User: The target is a protein called Pathogenicity locus, possibly just one domain of it.

Target sequence: MPENGGIKSAATTPARIMNSTTDELQTIPGVGKRTADDFRRIGIRRVQDLRNKDPEQLYARLCRRVGKPVDRCMLYVFRCAVYYATRKKPDPEKLKWWNWKDR

The starting minibinder has 92 residues: GRLIRRIIRILERIIQILMDIHEELMAQRQEAILREAAETEEARRHGQNPGGNPIVQRLARRARRLKRIKDRIFRLPELLSRIVRILKRILQ

In silico complex, binder last:
């Protein structure tokens, strides 16, 4: 029985599923597999979903979903991610998520 | 100017390596937090005290240990980044 994806079956033959890290969310600086999963848990599935979002509200939503405060460095990653998704020509220094920490 | 530019490149590579390590530790801590929350909910569904659950306790300790390590590591790239900014001003 051929796979359902007759159009895509040859292109989707899995050798290593983790090589599918072509996950769009993981192109965001500081966002690996786990943070991408966190984004999906709070309704962010595409990079464009971050445009015009408030990173503080995204962080609060994640904390509510987890039921415990999440590491505050995740807020810094979220600030960087919203900037990354919004800017056409981002400043390379602002793509370093640790530059988004509190003062 | 050539020596200063070489120093900047070396420092920036060191900073990136340290921040990659920090990002992995942060990810590992987040995983422990999420697993702790799941185990806490499972214990409650079975009428157990989550605070006495050994899996919950182990995950909580792991999350605390990872936070201590990653916060200590974070201080060095922060300092090195300030040095890089100074060196870049010198080149201007």
């Amino acid at each position: 029985m051929p796979e359902n994806g007759g159009i895509k079956s040859a292109a989707t033959t899995p050798a290593r599923i983790m090589n599918s890290t072509t996950d769009e969310l993981q192109t965001i600086p500081g966002v690996g597999k786990r943070t991408a999963d966190d984004f999906r848990r709070i309704g962010i599935r595409r990079v464009q979903d971050l445009r015009n979002k408030d990173p503080e509200q995204l962080y609060a939503r994640l904390c509510r979903r987890v039921g415990k405060p999440v590491d505050r460095c995740m807020l810094y990653v979220f600030r960087c991610a919203v900037y990354y998704a919004t800017r056409k020509k981002p400043d390379p220094e602002k793509l370093k998520w640790w530059n988004w920490k509190d003062r | 100017g050539r020596l200063i530019r070489r120093i900047i490149r070396i420092l920036e590579r060191i900073i990136q390596i340290l921040m990659d390590i920090h990002e992995e530790l942060m990810a590992q801590r987040q995983e422990a937090i999420l697993r702790e929350a799941a185990e806490t909910e499972e214990a409650r569904r079975h009428g157990q005290n989550p605070g006495g659950n050994p899996i919950v306790q182990r995950l909580a300790r792991r999350a605390r240990r990872l936070k201590r390590i990653k916060d200590r590591i974070f201080r060095l790239p922060e300092l090195l980044s300030r040095i890089v900014r100074i060196l870049k001003r010198i080149l201007q």

Where does it sit on the target?

Model: All structures and outcomes here are computed predictions, with no binding measurements behind them. Two binder helices cover a site that includes the target's Trp97, Trp98, Cys73, Val66 and Val70. Binder Met19, His22, Met26 and Phe74 lie against the tryptophans and cysteine, while salt bridges reach target Arg34, Lys68, Asp71, Glu93 and Lys101. Each step changes the best design so far, the incumbent.

User: Do p.Gln30Tyr and p.Ala37Trp together make this a weaker binder?

Model: Yes, it is predicted to be weaker. In the first helix, Gln30 rests on target Val70 and Ala37 grazes target Val66. The variant cannot be placed reliably. Two aromatic rings may crowd this area, but neither can be blamed separately.

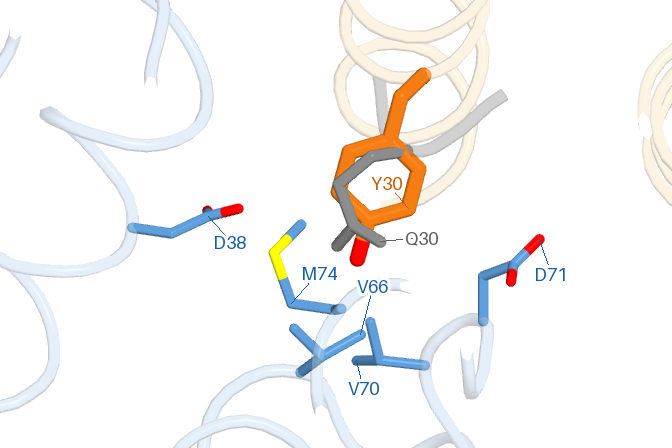
The p.Gln30Tyr change, overlaid on the earlier pose, with the old side chain gray, the new one orange, and target residues including Val66 and Val70 blue. These views use one predicted model apiece and draw its polar contacts as dashes; only those that persist from model to model count as bonds in the text.

User: What's the verdict on p.Arg29Lys?

Model: Unfavorable: weaker predicted binding. Arg29, in the first helix, forms a salt bridge with target Asp71. Lysine keeps the charge, yet no dependable pose emerges, suggesting that arginine's reach or its broad hydrogen-bonding tip matters.

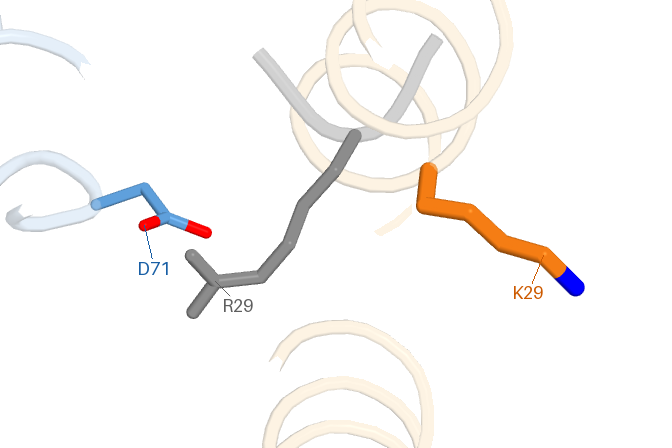
The p.Arg29Lys change beside target Asp71.

User: Is p.Gln30Asp predicted to improve on the incumbent?

Model: No, it is a step backward. Gln30 lies against target Val70, whereas the aspartate variant has no clear placement. A short, charged side chain may be a poor fit beside a valine and the target's acidic Asp38 and Asp71.

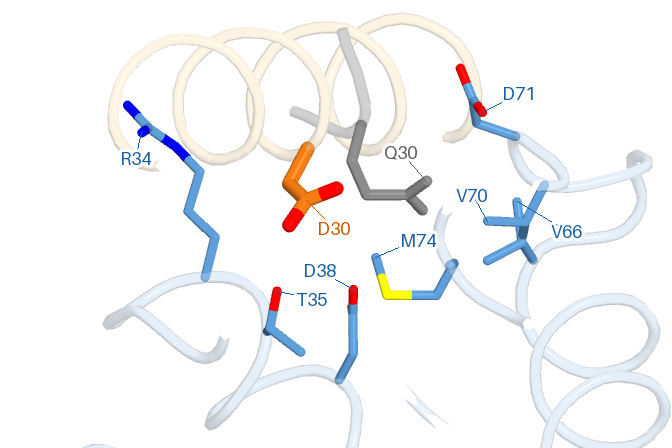
The p.Gln30Asp change, overlaid on the earlier pose, near target Asp38, Val70 and Asp71.

User: If built, would a variant with p.Gln30Trp and p.Leu34Asp beat the incumbent?

Model: Probably not; it is expected to fall short. The original first-helix residues cover target Val70 and Val66 respectively, and the variant's pose is uncertain. Added bulk or a charge against a hydrophobic patch could be responsible. The starting design stays.

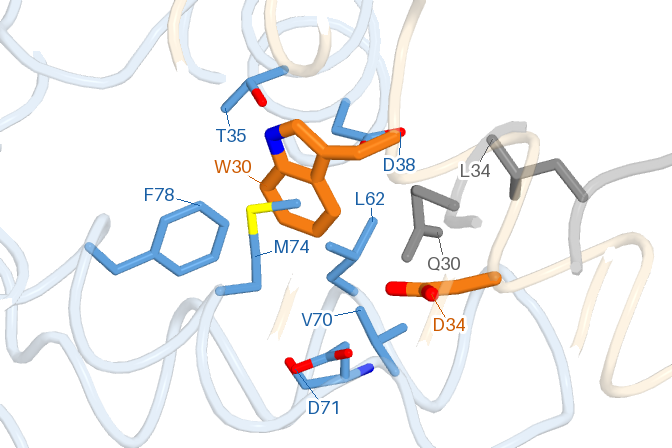
The p.Gln30Trp and p.Leu34Asp changes, overlaid on the earlier pose, near target Asp38, Leu62 and Val70.

User: Does p.Ser81Thr weaken the binder?

Model: No, predicted binding is much stronger, and this becomes the incumbent. Ser81, in the second helix, brushes target Trp98; threonine brushes both Trp98 and Asn99. Elsewhere, binder Glu12 gains a salt bridge to target Lys96, Met26 meets target Trp97, and Gln30 hydrogen-bonds to target Asp38. The extra methyl group may subtly reseat the binder, but its own faint contacts don't explain so large a gain.

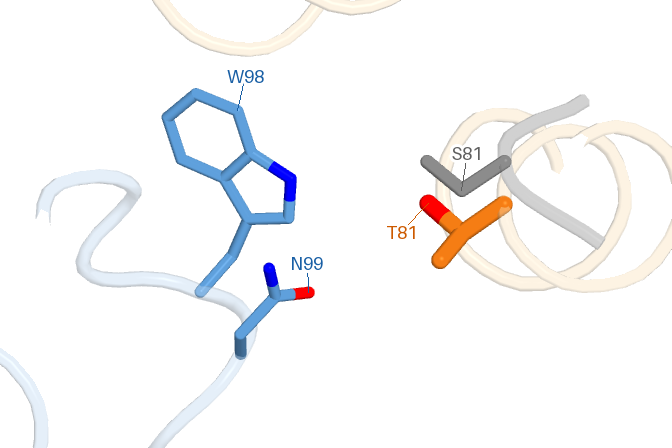
The p.Ser81Thr change beside target Trp98 and Asn99.

User: What's the binding verdict on p.Glu31Tyr?

Model: Unfavorable: much weaker in the prediction. Glu31, in the first helix, pairs with target Arg34. Neutral tyrosine cannot supply that salt bridge, which may be why the variant finds no convincing position.

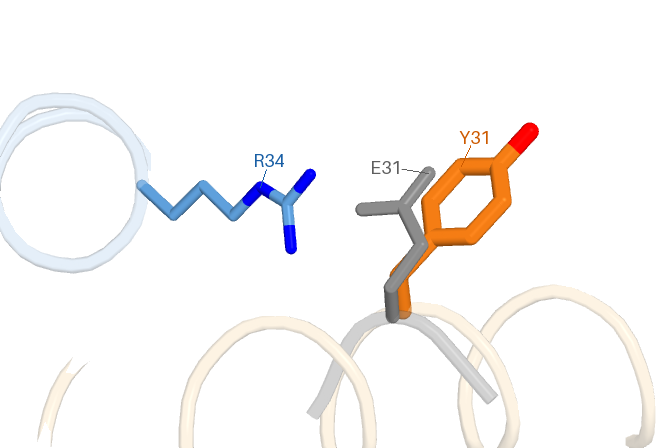
The p.Glu31Tyr change beside target Arg34.

User: Is p.Met19Gln predicted to be an improvement?

Model: No, a large setback. Met19, in the first helix, nestles against target Trp97 and Trp98. With glutamine the docking becomes uncertain, so this incumbent may depend on methionine's nonpolar contact with those rings.

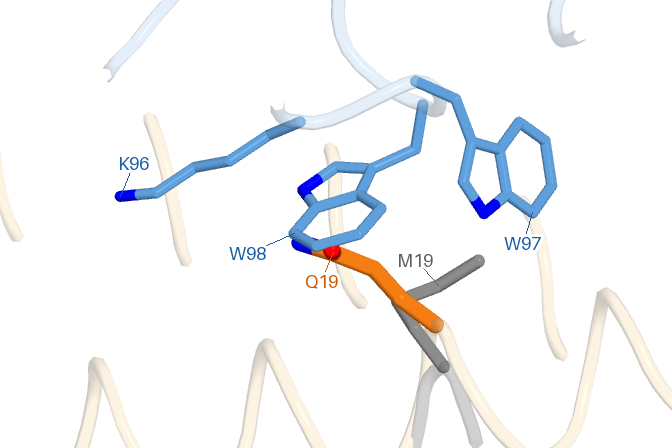
The p.Met19Gln change, overlaid on the earlier pose, near target Lys96, Trp97 and Trp98.

User: Would p.Met19Phe with p.Glu31Asp beat the incumbent?

Model: Probably not; it is predicted to fall far short. The binder adopts a different pose, with Phe19 against target Val77 and Trp97 instead of the tryptophan pair. The shorter Asp31 loses the bridge to target Arg34 and finds no lasting partner. Either change could drive the loss.

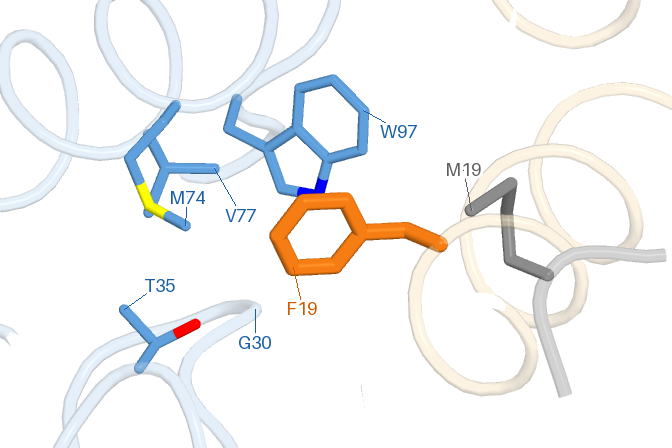
The p.Met19Phe change near target Val77 and Trp97, with the old binder overlaid on the new pose.

User: Does p.Pro77Ile make for a weaker binder?

Model: Stronger, in fact, as modelled, and it is carried forward. Pro77, in the second helix, has no consistent target contact, while isoleucine presses against target Trp98. Removing proline may also regularize the helix. The pose shifts: binder Glu23 trades its hydrogen bond to target Trp97 for bonds to Thr35 and the Gly32 backbone. Binder Glu12 loses its bridge to target Lys96 but also escapes the like charge of Glu93.

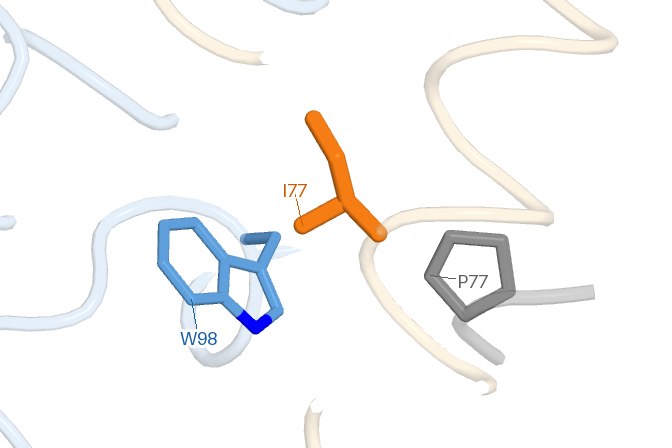
The p.Pro77Ile change beside target Trp98.

User: What's the verdict on p.Met19Gln combined with p.Ile69Gln?

Model: Favorable: stronger predicted binding, so both join the incumbent. In the shifted pose Met19 contacts only target Trp98; glutamine keeps that contact and adds a hydrogen bond to Trp97. Position 69, in the second helix, has no stable target contact either way. The new pose may explain why glutamine is now accommodated, but the pair must share the credit.

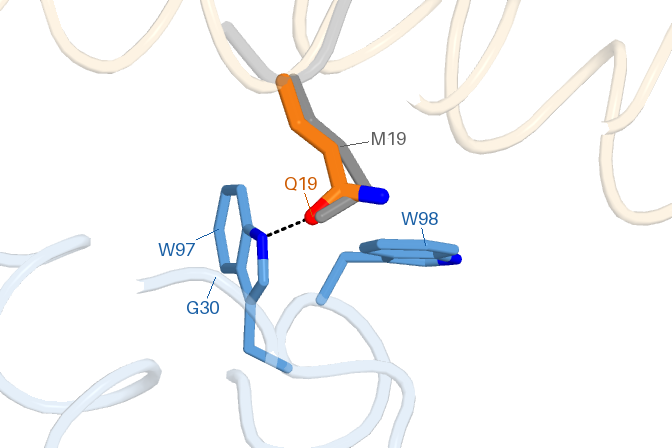
The p.Met19Gln change near target Gly30, Trp97 and Trp98.

User: Are p.Phe74Gln and p.Ile77Phe together predicted to improve matters?

Model: No, they are a long step backward. Phe74, in the second helix, touches target Cys73, Trp97, Trp98 and Lys101, and glutamine retains only Trp97. Phe77 reaches both tryptophans where isoleucine reaches one, but binder Met26 loses target Cys73. A ring at 77 apparently cannot replace one at 74, though the two effects aren't separated.

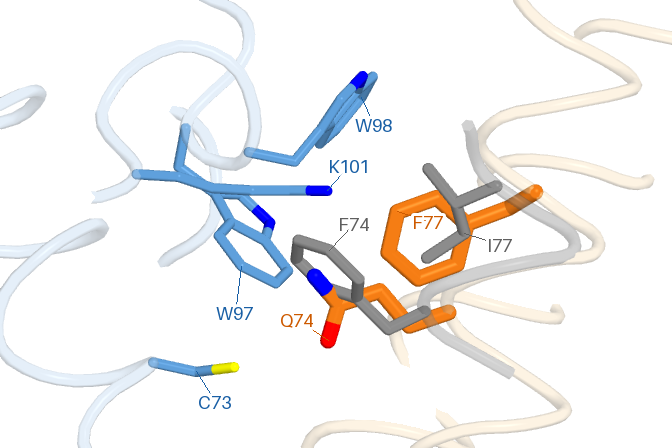
The p.Phe74Gln and p.Ile77Phe changes among target Cys73, Trp97, Trp98 and Lys101.

User: Would p.Glu23Arg outdo the incumbent?

Model: Probably not; its computed binding is weaker. Glu23, in the first helix, hydrogen-bonds to target Gly32 and Thr35 and lies against Arg34. Arginine merely skims target Gly5, Gly30 and Gly32, and binder Gln30 loses target Val66. This spot seems to suit a carboxylate, which accepts hydrogen bonds and complements the nearby positive charge.

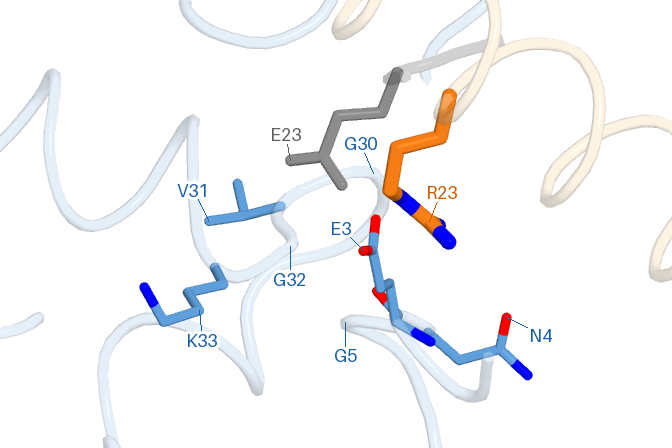
The p.Glu23Arg change near target Gly5, Gly30 and Gly32.

User: Do p.Gln19Glu and p.Glu36Arg weaken binding?

Model: Not weaker, just about equivalent in the prediction, so the incumbent stays. Glu19 preserves glutamine's hydrogen bond to target Trp97 and its contact with Trp98, plausibly because the two have similar shapes and both accept hydrogen bonds. Position 36, in the first helix, now has no regular target partner with either charge.

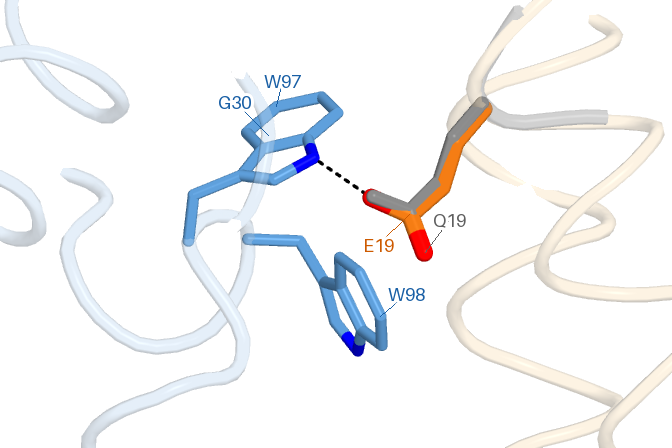
The p.Gln19Glu change near target Gly30, Trp97 and Trp98.

User: And the verdict on p.Gln30Met?

Model: Unfavorable: far weaker modelled binding. Gln30 sits against target Val66 and Val70, but methionine holds neither. The pose shifts, binder Ile33 and Leu34 lose target Lys68 and Val66 respectively, and binder Arg29 leaves target Asp71 for Asp38, close to the like-charged Arg41. Hydrophobicity alone seems insufficient here despite the valines.

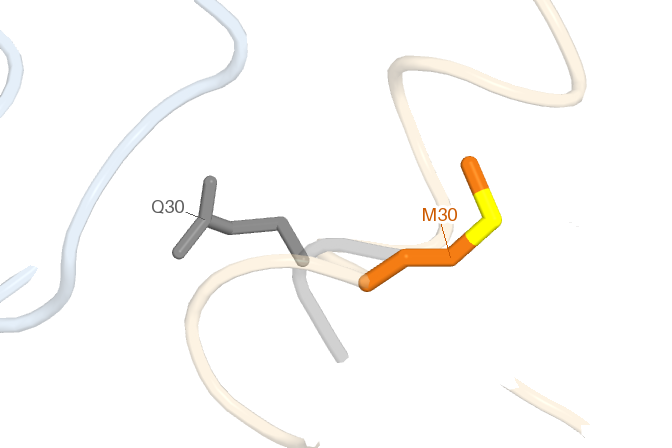
The p.Gln30Met change, with the old binder overlaid on the new pose and no target residue close enough to draw.

User: Is p.Gln30Arg a predicted improvement?

Model: No, roughly equal, and it is not kept. Arginine maintains both valine contacts and adds a salt bridge to target Asp38. However, it approaches target Arg41, and binder Met26 loses target Cys73, so gains and costs may cancel.

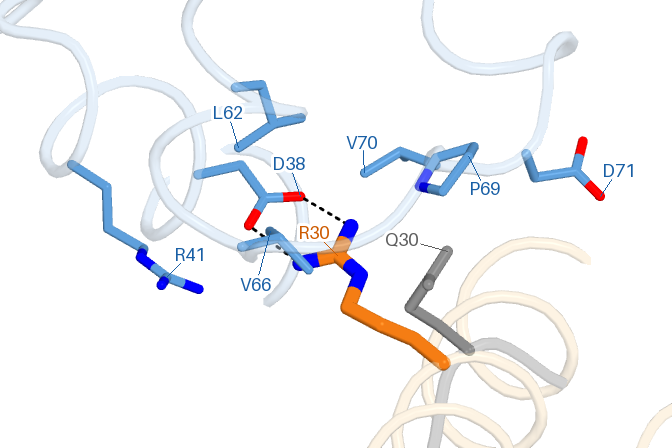
The p.Gln30Arg change among target Asp38, Arg41, Val66 and Val70.

User: If built, would p.Arg58Phe beat the incumbent?

Model: Probably not; they are expected to be even. Neither side chain at this second-helix position engages the target, which fits the lack of effect. Arginine stays.

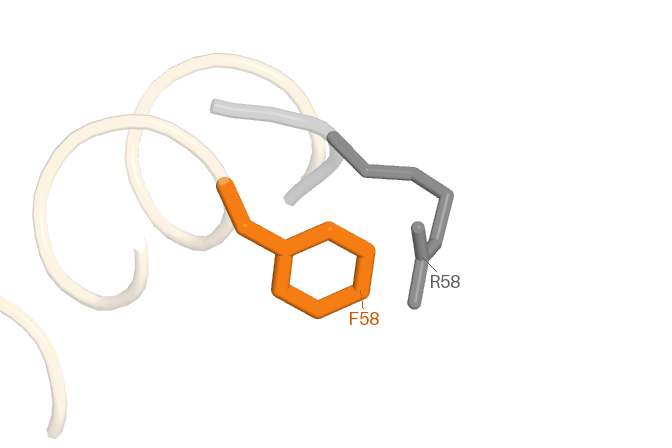
The p.Arg58Phe change, with no target residue close enough to draw.

User: Does p.Thr81Ser make the binder weaker?

Model: No, it is predicted to be about equivalent, and the incumbent stands. Thr81 now hydrogen-bonds to target Trp98. Serine keeps that bond and also lies against the tryptophan, as does binder Glu78 in this variant. Threonine's earlier advantage therefore seems to depend on the surrounding sequence and pose.

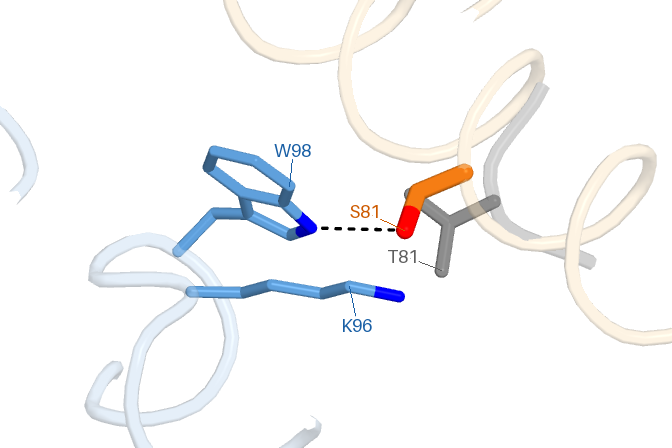
The p.Thr81Ser change near target Lys96 and Trp98.

User: Which design is best overall?

Model: The one carrying p.Met19Gln, p.Ile69Gln, p.Pro77Ile and p.Ser81Thr. It is predicted to bind far better than the start, with a confidently modelled interface.

Its sequence: GRLIRRIIRILERIIQILQDIHEELMAQRQEAILREAAETEEARRHGQNPGGNPIVQRLARRARRLKRQKDRIFRLIELLTRIVRILKRILQ

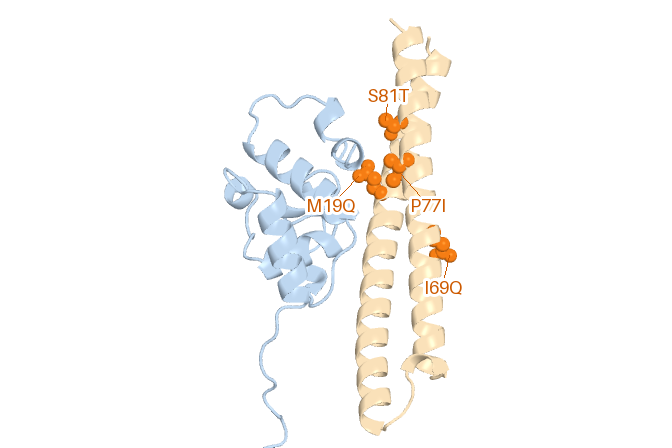
The whole final complex, with the target pale blue, the binder pale orange, and side chains that differ from the start as orange spheres.

User: So what does this target want from a binder?

Model: The predictions favor surrounding target Trp97 and Trp98, with an aromatic ring at binder position 74, a hydrophobic residue such as isoleucine at 77, and a small hydroxyl side chain at 81. At 19, glutamine or glutamate can supply a hydrogen bond in the final pose, although methionine does far better than glutamine in the earlier one.

Along the first helix, they favor glutamate at 23 for target Gly32 and Thr35, arginine at 29 for target Asp71, and a long side chain with a polar tip, glutamine or arginine, at 30 over the target's valines. Binder His22, Met26 and Leu34 add packing, while Glu24, Lys70, Glu78 and Arg85 form salt bridges, though none of these is tested alone.

The predictions disfavor proline at 77, arginine at 23, lysine at 29, aspartate or methionine at 30 and, in the earlier pose, tyrosine at 31. Aromatics at 30 and removal of Phe74 also look risky, but appear only in paired changes. Because preferences move with the pose, each side chain is best judged in the design that will carry it.